Researcher: The target is a bacterial Hpt domain protein: MNFNEMAETIGLDEQDFREMAELFVSVGVADLDKLREAYANRNCQGVVMSAHSLKGASANLGFNDIYEIARRVEADARAQKLDGAGEAIGELERKLAGISAALGHH

The starting design is an 84-residue minibinder: DDDDDDDDELKAEFALLLIEKTKRRAEKVLEEADDDDDDDDVEEVKAYLAKFLGKMGDYRDTITNPEIAEKIGEARASLIALLQ

Here is the predicted structure of the unmutated complex.
């Protein structure tokens, strides 16, 4: 993961980007926990809200992979389709863990 | 519930810090461009700010606590002045 390149894309230096990525992981884990809970309860509106929040945070930092997964989950949930949400939750969890690991956390 | 308030505070921390960092970088570019030979840099940073303000507005709209959303909105509004 190239934090310096990502930072330049949004006009931050690398250290500032890393600080934002720390908070992004924290916010993202919270959103994912809400998404997972809503999915377990078959609560489509809860999935919409949590996916929409994760999509927004991703857009602000340019985590495009996470953005696209969240966008798809949100759109599907608005159409009352949760078929792919379980797989998406797993992928989102792995991507957030990957960012955390790149920041030096294990 | 309590979980929602904790999440909104975390979102506020994320949003406000990102706004602050974005503002400081934009102010540096605009300040260094006060001489006449950096007009392209000014246009570039203003274009970026316009996009950022849109994305942050969308993110603020995910906040359900009105006091927190207002705090983010006030911080966001402070960036709008840089587009003038």
């Amino acid at each position: 993961m190239n934090f310096n390149e990502m930072a330049e894309t949004i006009g931050l230096d690398e250290q500032d980007f890393r600080e934002m990525a720390e908070l992004f992981v924290s916010v993202g884990v919270a959103d994912l926990d809400k998404l997972r809970e809503a999915y377990a309860n078959r609560n489509c509106q809860g999935v919409v809200m949590s996916a929409h929040s994760l999509k927004g945070a991703s857009a602000n930092l340019g985590f495009n992979d996470i953005y696209e997964i969240a966008r798809r989950v949100e759109a599907d949930a608005r159409a009352q389709k949760l078929d792919g949400a379980g797989e998406a939750i797993g992928e989102l969890e792995r991507k957030l863990a990957g960012i955390s690991a790149a920041l030096g956390h294990h | 519930d309590d979980d929602d308030d904790d999440d909104d505070e975390l979102k506020a921390e994320f949003a406000l810090l990102l706004i602050e960092k974005t503002k400081r970088r934009a102010e540096k570019v605009l300040e260094e461009a006060d001489d006449d030979d950096d007009d392209d840099d000014v246009e570039e940073v203003k274009a970026y700010l316009a996009k950022f303000l849109g994305k942050m507005g969308d993110y603020r709209d995910t906040i359900t606590n009105p006091e927190i959303a207002e705090k983010i909105g006030e911080a966001r509004a402070s960036l709008i002045a840089l587009l003038q």

Where do they meet?

Modeller: The binder's first helix lies against a mostly helical surface. Its Phe14 sits among target Met20, Leu23, Phe24, Val27, Ala57, Asn60 and Leu61, with binder Leu17 and Leu18 alongside. The second helix reaches target Ile10 and the stretch from Ser53 to Asn60. All structures and effects of changes here are computed predictions, not measurements.

Researcher: Does changing the binder by Asp4→Arg/Phe14→Met/Lys21→Val strengthen or weaken the complex?

Modeller: It is predicted to weaken it greatly, leaving no reliable binding arrangement. Methionine removes the central aromatic ring, valine cannot keep Lys21's salt bridges to target Asp16 and Glu19, and arginine puts a positive charge where Asp4 pairs with target Lys34. Any of these could contribute.

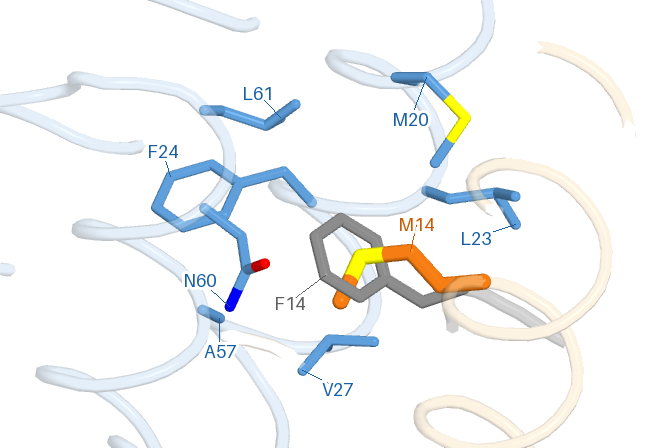
Phe14→Met, overlaid on the earlier pose, with the old side chain gray, the new one orange, and target residues including Met20, Phe24 and Leu61 blue. Here and below, any dashes link polar atoms that lie close in one sampled model; the description keeps to bonds found in a majority of the models.

Researcher: What happens to binding with Glu13→Leu/Lys21→Arg?

Modeller: Predicted binding deteriorates sharply, and the mutant cannot be placed with confidence. Originally, Glu13 rests against target Leu23. Arginine keeps Lys21's charge, so either its different shape fits poorly, losing Glu13 is costly, or both.

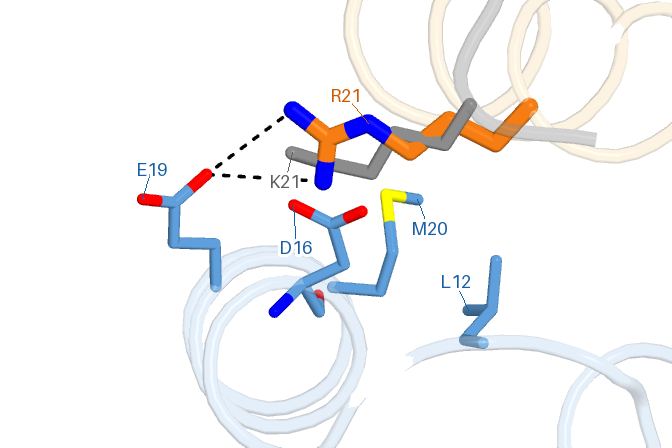
Lys21→Arg beside target Asp16, Glu19 and Met20.

Researcher: How does Glu13→Asn/Leu18→Phe affect the thermodynamic favourability of binding?

Modeller: It is expected to go far down, with no dependable pose. Leu18 fits against target Met20, Asn60 and Leu61, where a ring may be too bulky. Asparagine, a poorer helix former, may also disturb position 13 beside target Leu23.

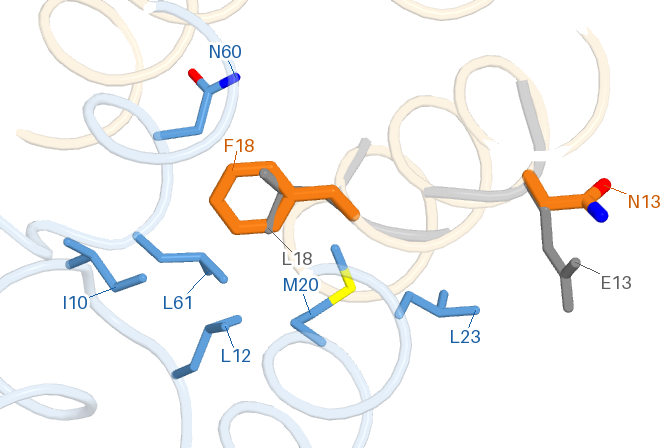
Leu18→Phe and Glu13→Asn with target Met20, Leu23, Asn60 and Leu61.

Researcher: Rate Lys21→Gln/Arg25→Ile as a modification.

Modeller: Most likely very harmful to predicted binding, and the docking becomes uncertain. Neutral glutamine cannot form salt bridges with target Asp16 and Glu19, and isoleucine replaces the arginine lying against target Gly11. Removing positive charge near this acidic patch is a plausible cause.

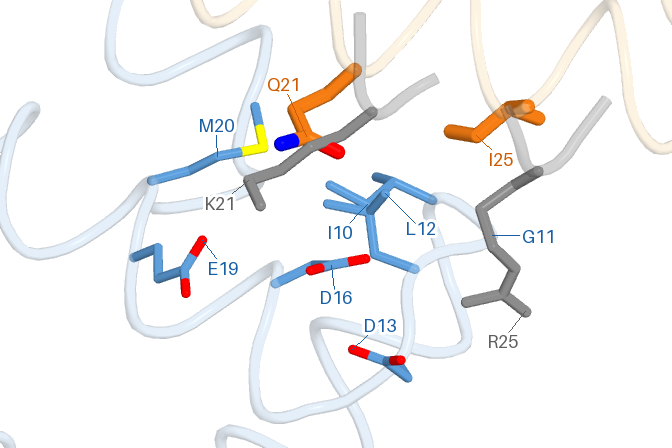
Lys21→Gln and Arg25→Ile near target Gly11, Asp13, Asp16 and Glu19.

Researcher: Rank Asp7→Tyr/Thr22→Ile/Asp36→Gly against the incumbent, still the starting design.

Modeller: The mutant is predicted to bind more strongly and becomes the incumbent, carrying all three changes forward. Position 7 trades a salt bridge with target Lys34 for packing against target Ala30, Asp31 and Lys34, plus hydrogen bonds to Asp31 and Ser53. Ile22 settles against target Leu12, which threonine only grazes. Gly36 is in a loop with no lasting contact. Better packing at both ends of the site probably helps, though no change is isolated.

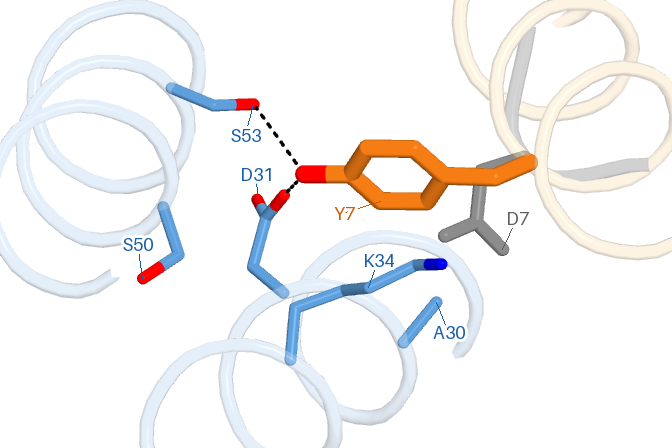
Asp7→Tyr among target Ala30, Asp31, Lys34 and Ser53.

Researcher: Is Leu18→Trp/Tyr59→His predicted to strengthen or weaken binding?

Modeller: Predicted to weaken it greatly. Trp18 keeps leucine's partners and adds target Ile10, but His59, on the second helix, loses tyrosine's hold on target Gly56 and Ala57. Binder Ile22 also leaves target Leu12, and Tyr7 loses its bond to target Ser53. The bulky tryptophan may be displacing its neighbours.

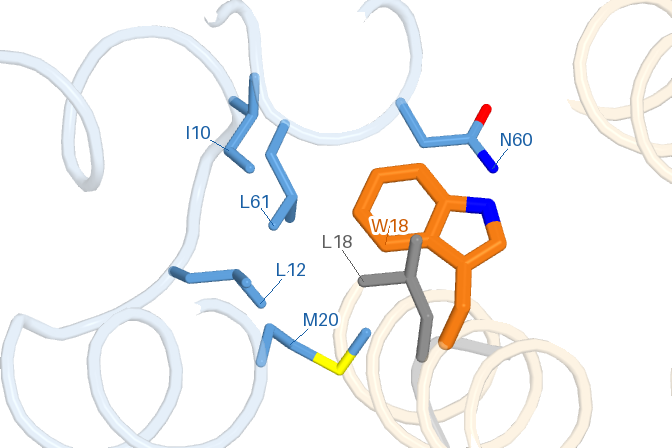
Leu18→Trp with target Ile10, Met20, Asn60 and Leu61.

Researcher: Does Leu17→Tyr/Tyr48→Glu strengthen or weaken the complex?

Modeller: Neither appreciably, as modelled, so the incumbent stays. Tyr17 still covers target Met20 and Leu23, though not Glu19. Glu48 gives up the packing and backbone hydrogen bond at target Ile10, and Tyr7's bond to target Ser53 goes. New packing of binder Lys11 against target Val27, and binder Lys55 against target Asn60, may compensate.

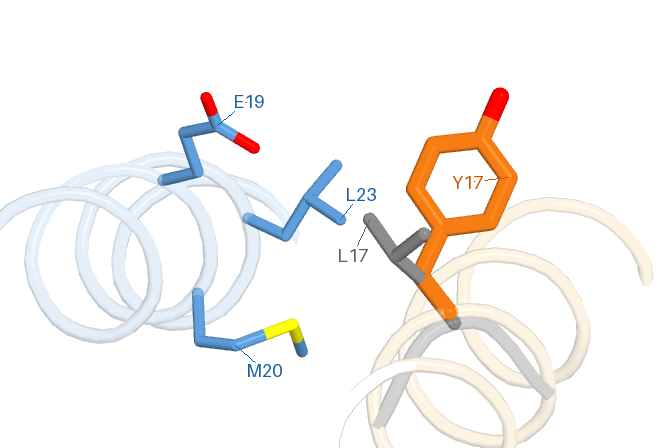
Leu17→Tyr beside target Glu19, Met20 and Leu23.

Researcher: What happens when the binder carries Phe14→Trp/Leu18→Asp/Tyr59→Val?

Modeller: Computed binding deteriorates severely, and no trustworthy pose emerges. Tryptophan may overfill Phe14's pocket, aspartate brings a charge to the greasy surface of target Met20 and Leu61, and valine may be too short to cover target Gly56 and Ala57.

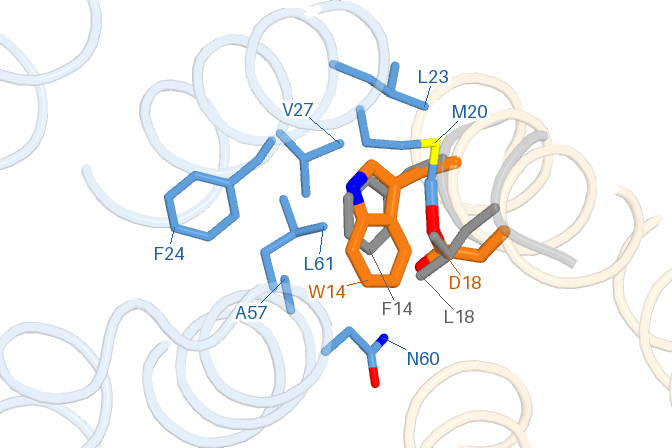
Phe14→Trp and Leu18→Asp with target Met20, Phe24, Asn60 and Leu61.

Researcher: How is the favourability of binding affected by Phe14→Leu/Met56→Leu/Thr62→Asn?

Modeller: It falls steeply in the prediction, with the binder's placement unresolved. In the incumbent, Met56 only brushes target Asn60, while Thr62 rests on target His52 and Ser53. Leucine may underfill Phe14's pocket, but the second-helix changes could share the blame.

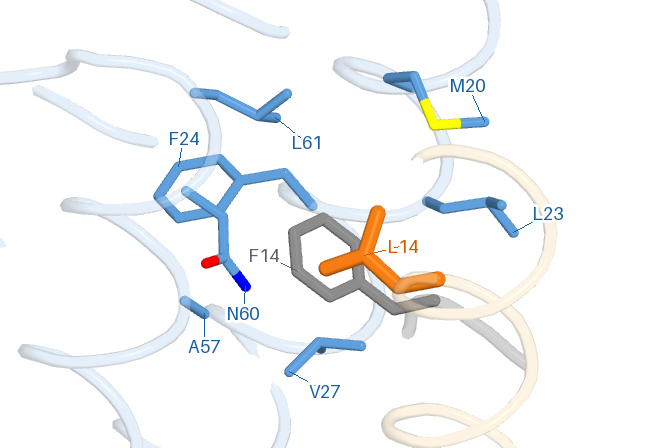
Phe14→Leu among target Met20, Leu23, Phe24 and Val27.

Researcher: How would you rate Leu10→Val/Leu17→Asn/Leu18→Phe?

Modeller: Harmful, by the prediction. Val10 retains target Ser26 and Val27, Phe18 adds target Ile10, and Lys11 gains target Val27. However, Asn17 loses target Glu19 and Met20, keeping only Leu23, and Tyr7's bond to target Ser53 disappears. Since the Tyr17 mutant keeps Met20 covered and holds level, a small polar residue here may be the problem.

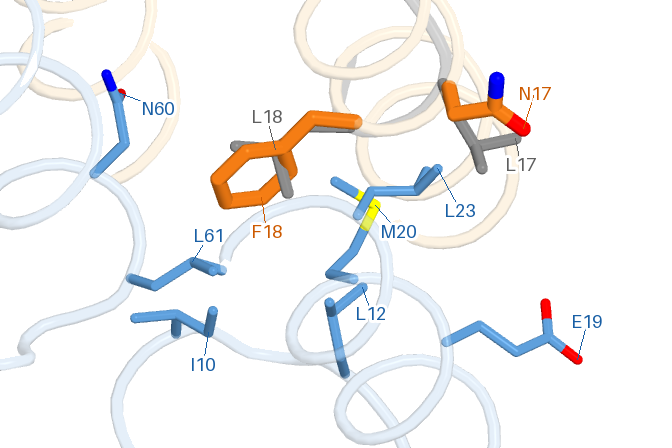
Leu18→Phe and Leu17→Asn with target Ile10, Glu19, Met20 and Leu23.

Researcher: Which binds more strongly, Tyr7→Arg/Arg25→Glu or the incumbent?

Modeller: The incumbent, by a wide predicted margin. Neither new residue keeps a stable contact. Binder Leu10 also leaves target Ser26 and Val27, and binder Phe14 loses that same valine. Arginine may be repelled by target Lys34, and glutamate by the acidic patch around target Asp16.

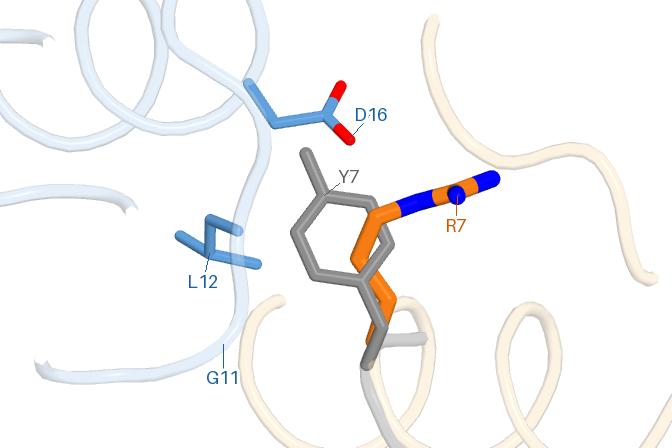
Tyr7→Arg, with the binders superimposed and target Gly11, Leu12 and Asp16 drawn.

Researcher: Is Leu10→Phe/Met56→Tyr expected to strengthen or weaken binding?

Modeller: Expected to weaken it greatly, with no convincing arrangement of the complex. Leu10 lies against target Ser26 and Val27, and Met56 is at the fringe by target Asn60. Larger rings might crowd the interface or the binder's own fold.

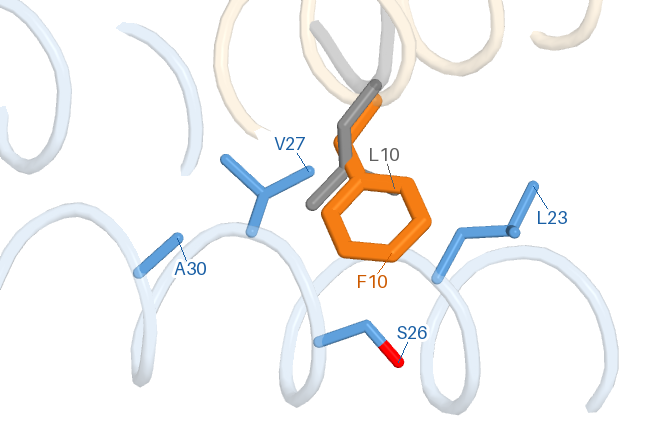
Leu10→Phe near target Leu23, Ser26, Val27 and Ala30.

Researcher: Does Tyr48→Ser/Ala50→Arg strengthen or weaken the complex?

Modeller: It strengthens the modelled complex, and both changes join the incumbent. Ser48 only skims target Thr9 and Ile10, giving up tyrosine's packing and backbone hydrogen bond at Ile10. Position 50 has no persistent contact before or after. Binder Lys55 gains packing against target Asn60, so the second helix may seat better, but the contacts do not really explain the gain.

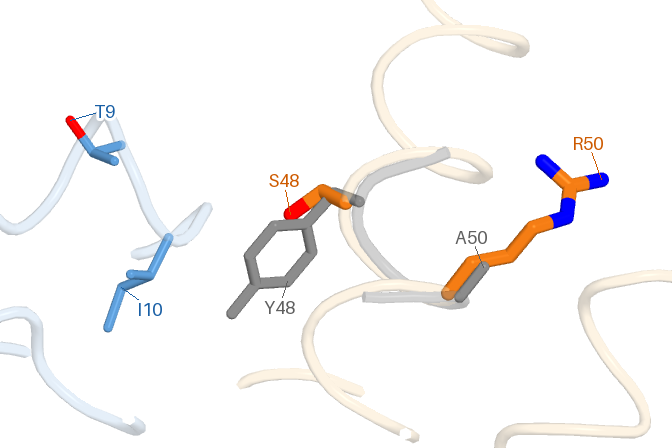
Tyr48→Ser and Ala50→Arg with target Thr9 and Ile10.

Researcher: What happens to binding with Lys51→Leu/Phe52→Ala/Lys55→Tyr?

Modeller: It is predicted to deteriorate sharply. Position 55 moves from target Asn60 to Gly56 and Ala57. Binder Leu51 and Ala52 gain backbone hydrogen bonds with target Asn60, and binder Asp58 engages target His52. Meanwhile, binder Leu18, Ile22 and Tyr59 lose target Leu61, Leu12 and Gly56 respectively. The new polar contacts apparently cannot repay the lost packing.

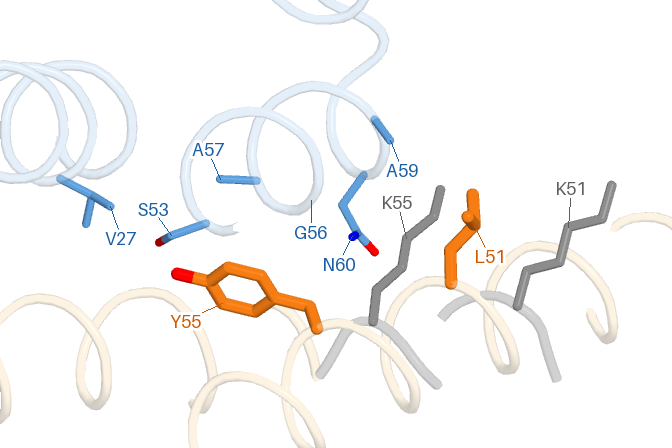
Lys55→Tyr and Lys51→Leu, with the binders superimposed, near target Gly56, Ala57 and Asn60.

Researcher: How does Asp4→Met/Glu44→Ile affect the favourability of binding?

Modeller: It is essentially unaffected in the prediction, so neither change is kept. Met4 only grazes target Lys34 in place of the salt bridge, and position 44 has no regular partner either way. That peripheral salt bridge seems dispensable.

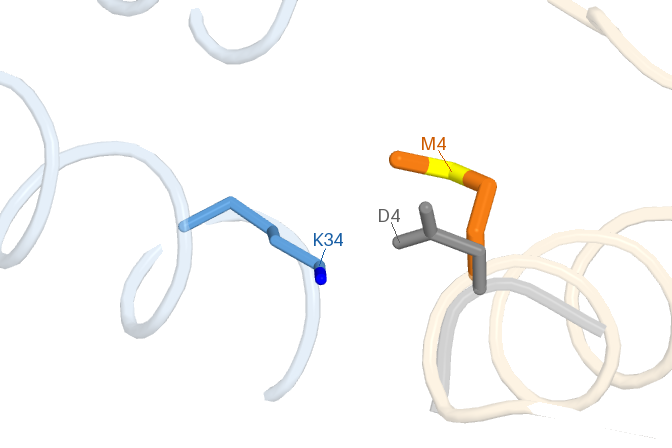
Asp4→Met beside target Lys34.

Researcher: Rate Glu44→Ile/Gly54→Glu.

Modeller: Most likely neutral for predicted binding, and the incumbent stays. Neither second-helix position engages the target consistently before or after, which fits that result.

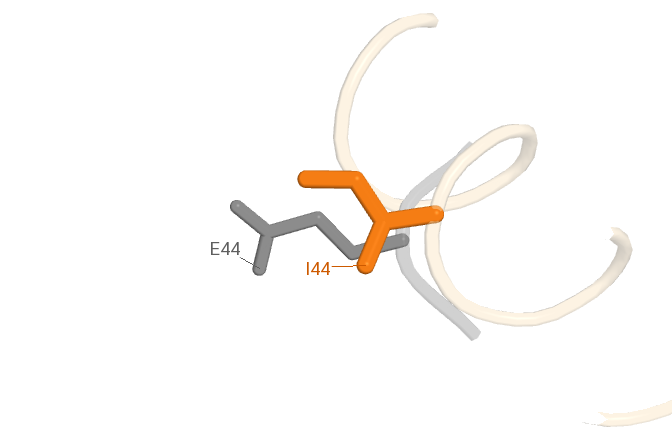
Glu44→Ile, with no target residue close enough to draw.

Researcher: Rank Asp3→Glu/Glu44→Ile/Phe52→Ala against the incumbent.

Modeller: The incumbent is predicted to bind more strongly. Of these positions, only 52 meets the target, lightly at Asn60. Yet the backbone hydrogen bond with that asparagine passes from binder Lys55 to Met56, and binder Phe14 gains contact with it. Binder Lys11 loses its bond to target Ser53, and Ile22 leaves target Leu12. Ile44 appears in two neutral mutants, so Phe52 may be bracing the helices, though Asp3→Glu is not excluded.

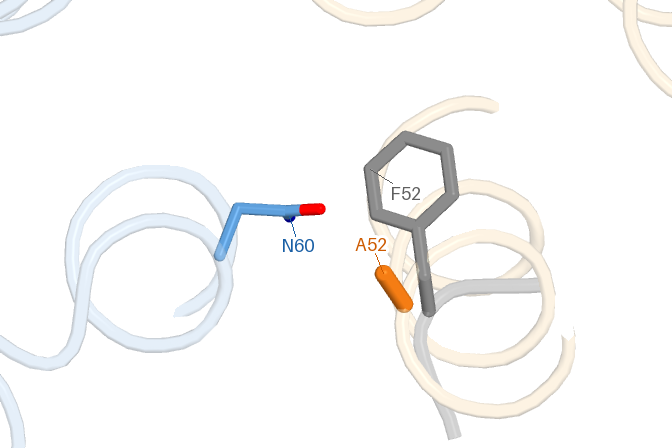
Phe52→Ala near target Asn60.

Researcher: Which design is best overall?

Modeller: The one carrying Asp7→Tyr/Thr22→Ile/Asp36→Gly/Tyr48→Ser/Ala50→Arg, which has a confidently modelled interface and better predicted binding than the start. Its sequence is: DDDDDDYDELKAEFALLLIEKIKRRAEKVLEEADDGDDDDDVEEVKASLRKFLGKMGDYRDTITNPEIAEKIGEARASLIALLQ

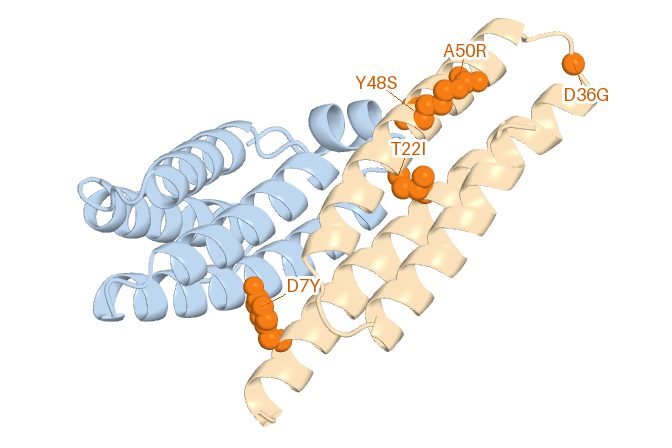
The whole final complex, with the target pale blue, the binder pale orange, and side chains that differ from the start as orange spheres.

Researcher: What does this target want from a binder?

Modeller: The predictions favour a helix with a closely fitted hydrophobic face: Phe14 in the pocket around target Met20, Phe24 and Leu61, leucines at 10 and 18, and a residue at 17 large enough to cover target Met20. At one end, they favour Tyr7, which packs against and hydrogen-bonds to target Asp31. At the other, they favour Ile22 against target Leu12 and Lys21 paired with target Asp16 and Glu19. On the second helix, they favour Lys55 at target Asn60, Tyr59 over target Gly56 and Ala57, and Phe52 as a likely support, while position 48 can be small.

They disfavour mutants that resize Phe14, put rings at 10 or 18, bring small polar residues into the hydrophobic face, or strip positive charge from 21 and 25. Positions 4, 44 and 54 look tolerant. Every mutant combines changes, so each single-position preference remains an inference.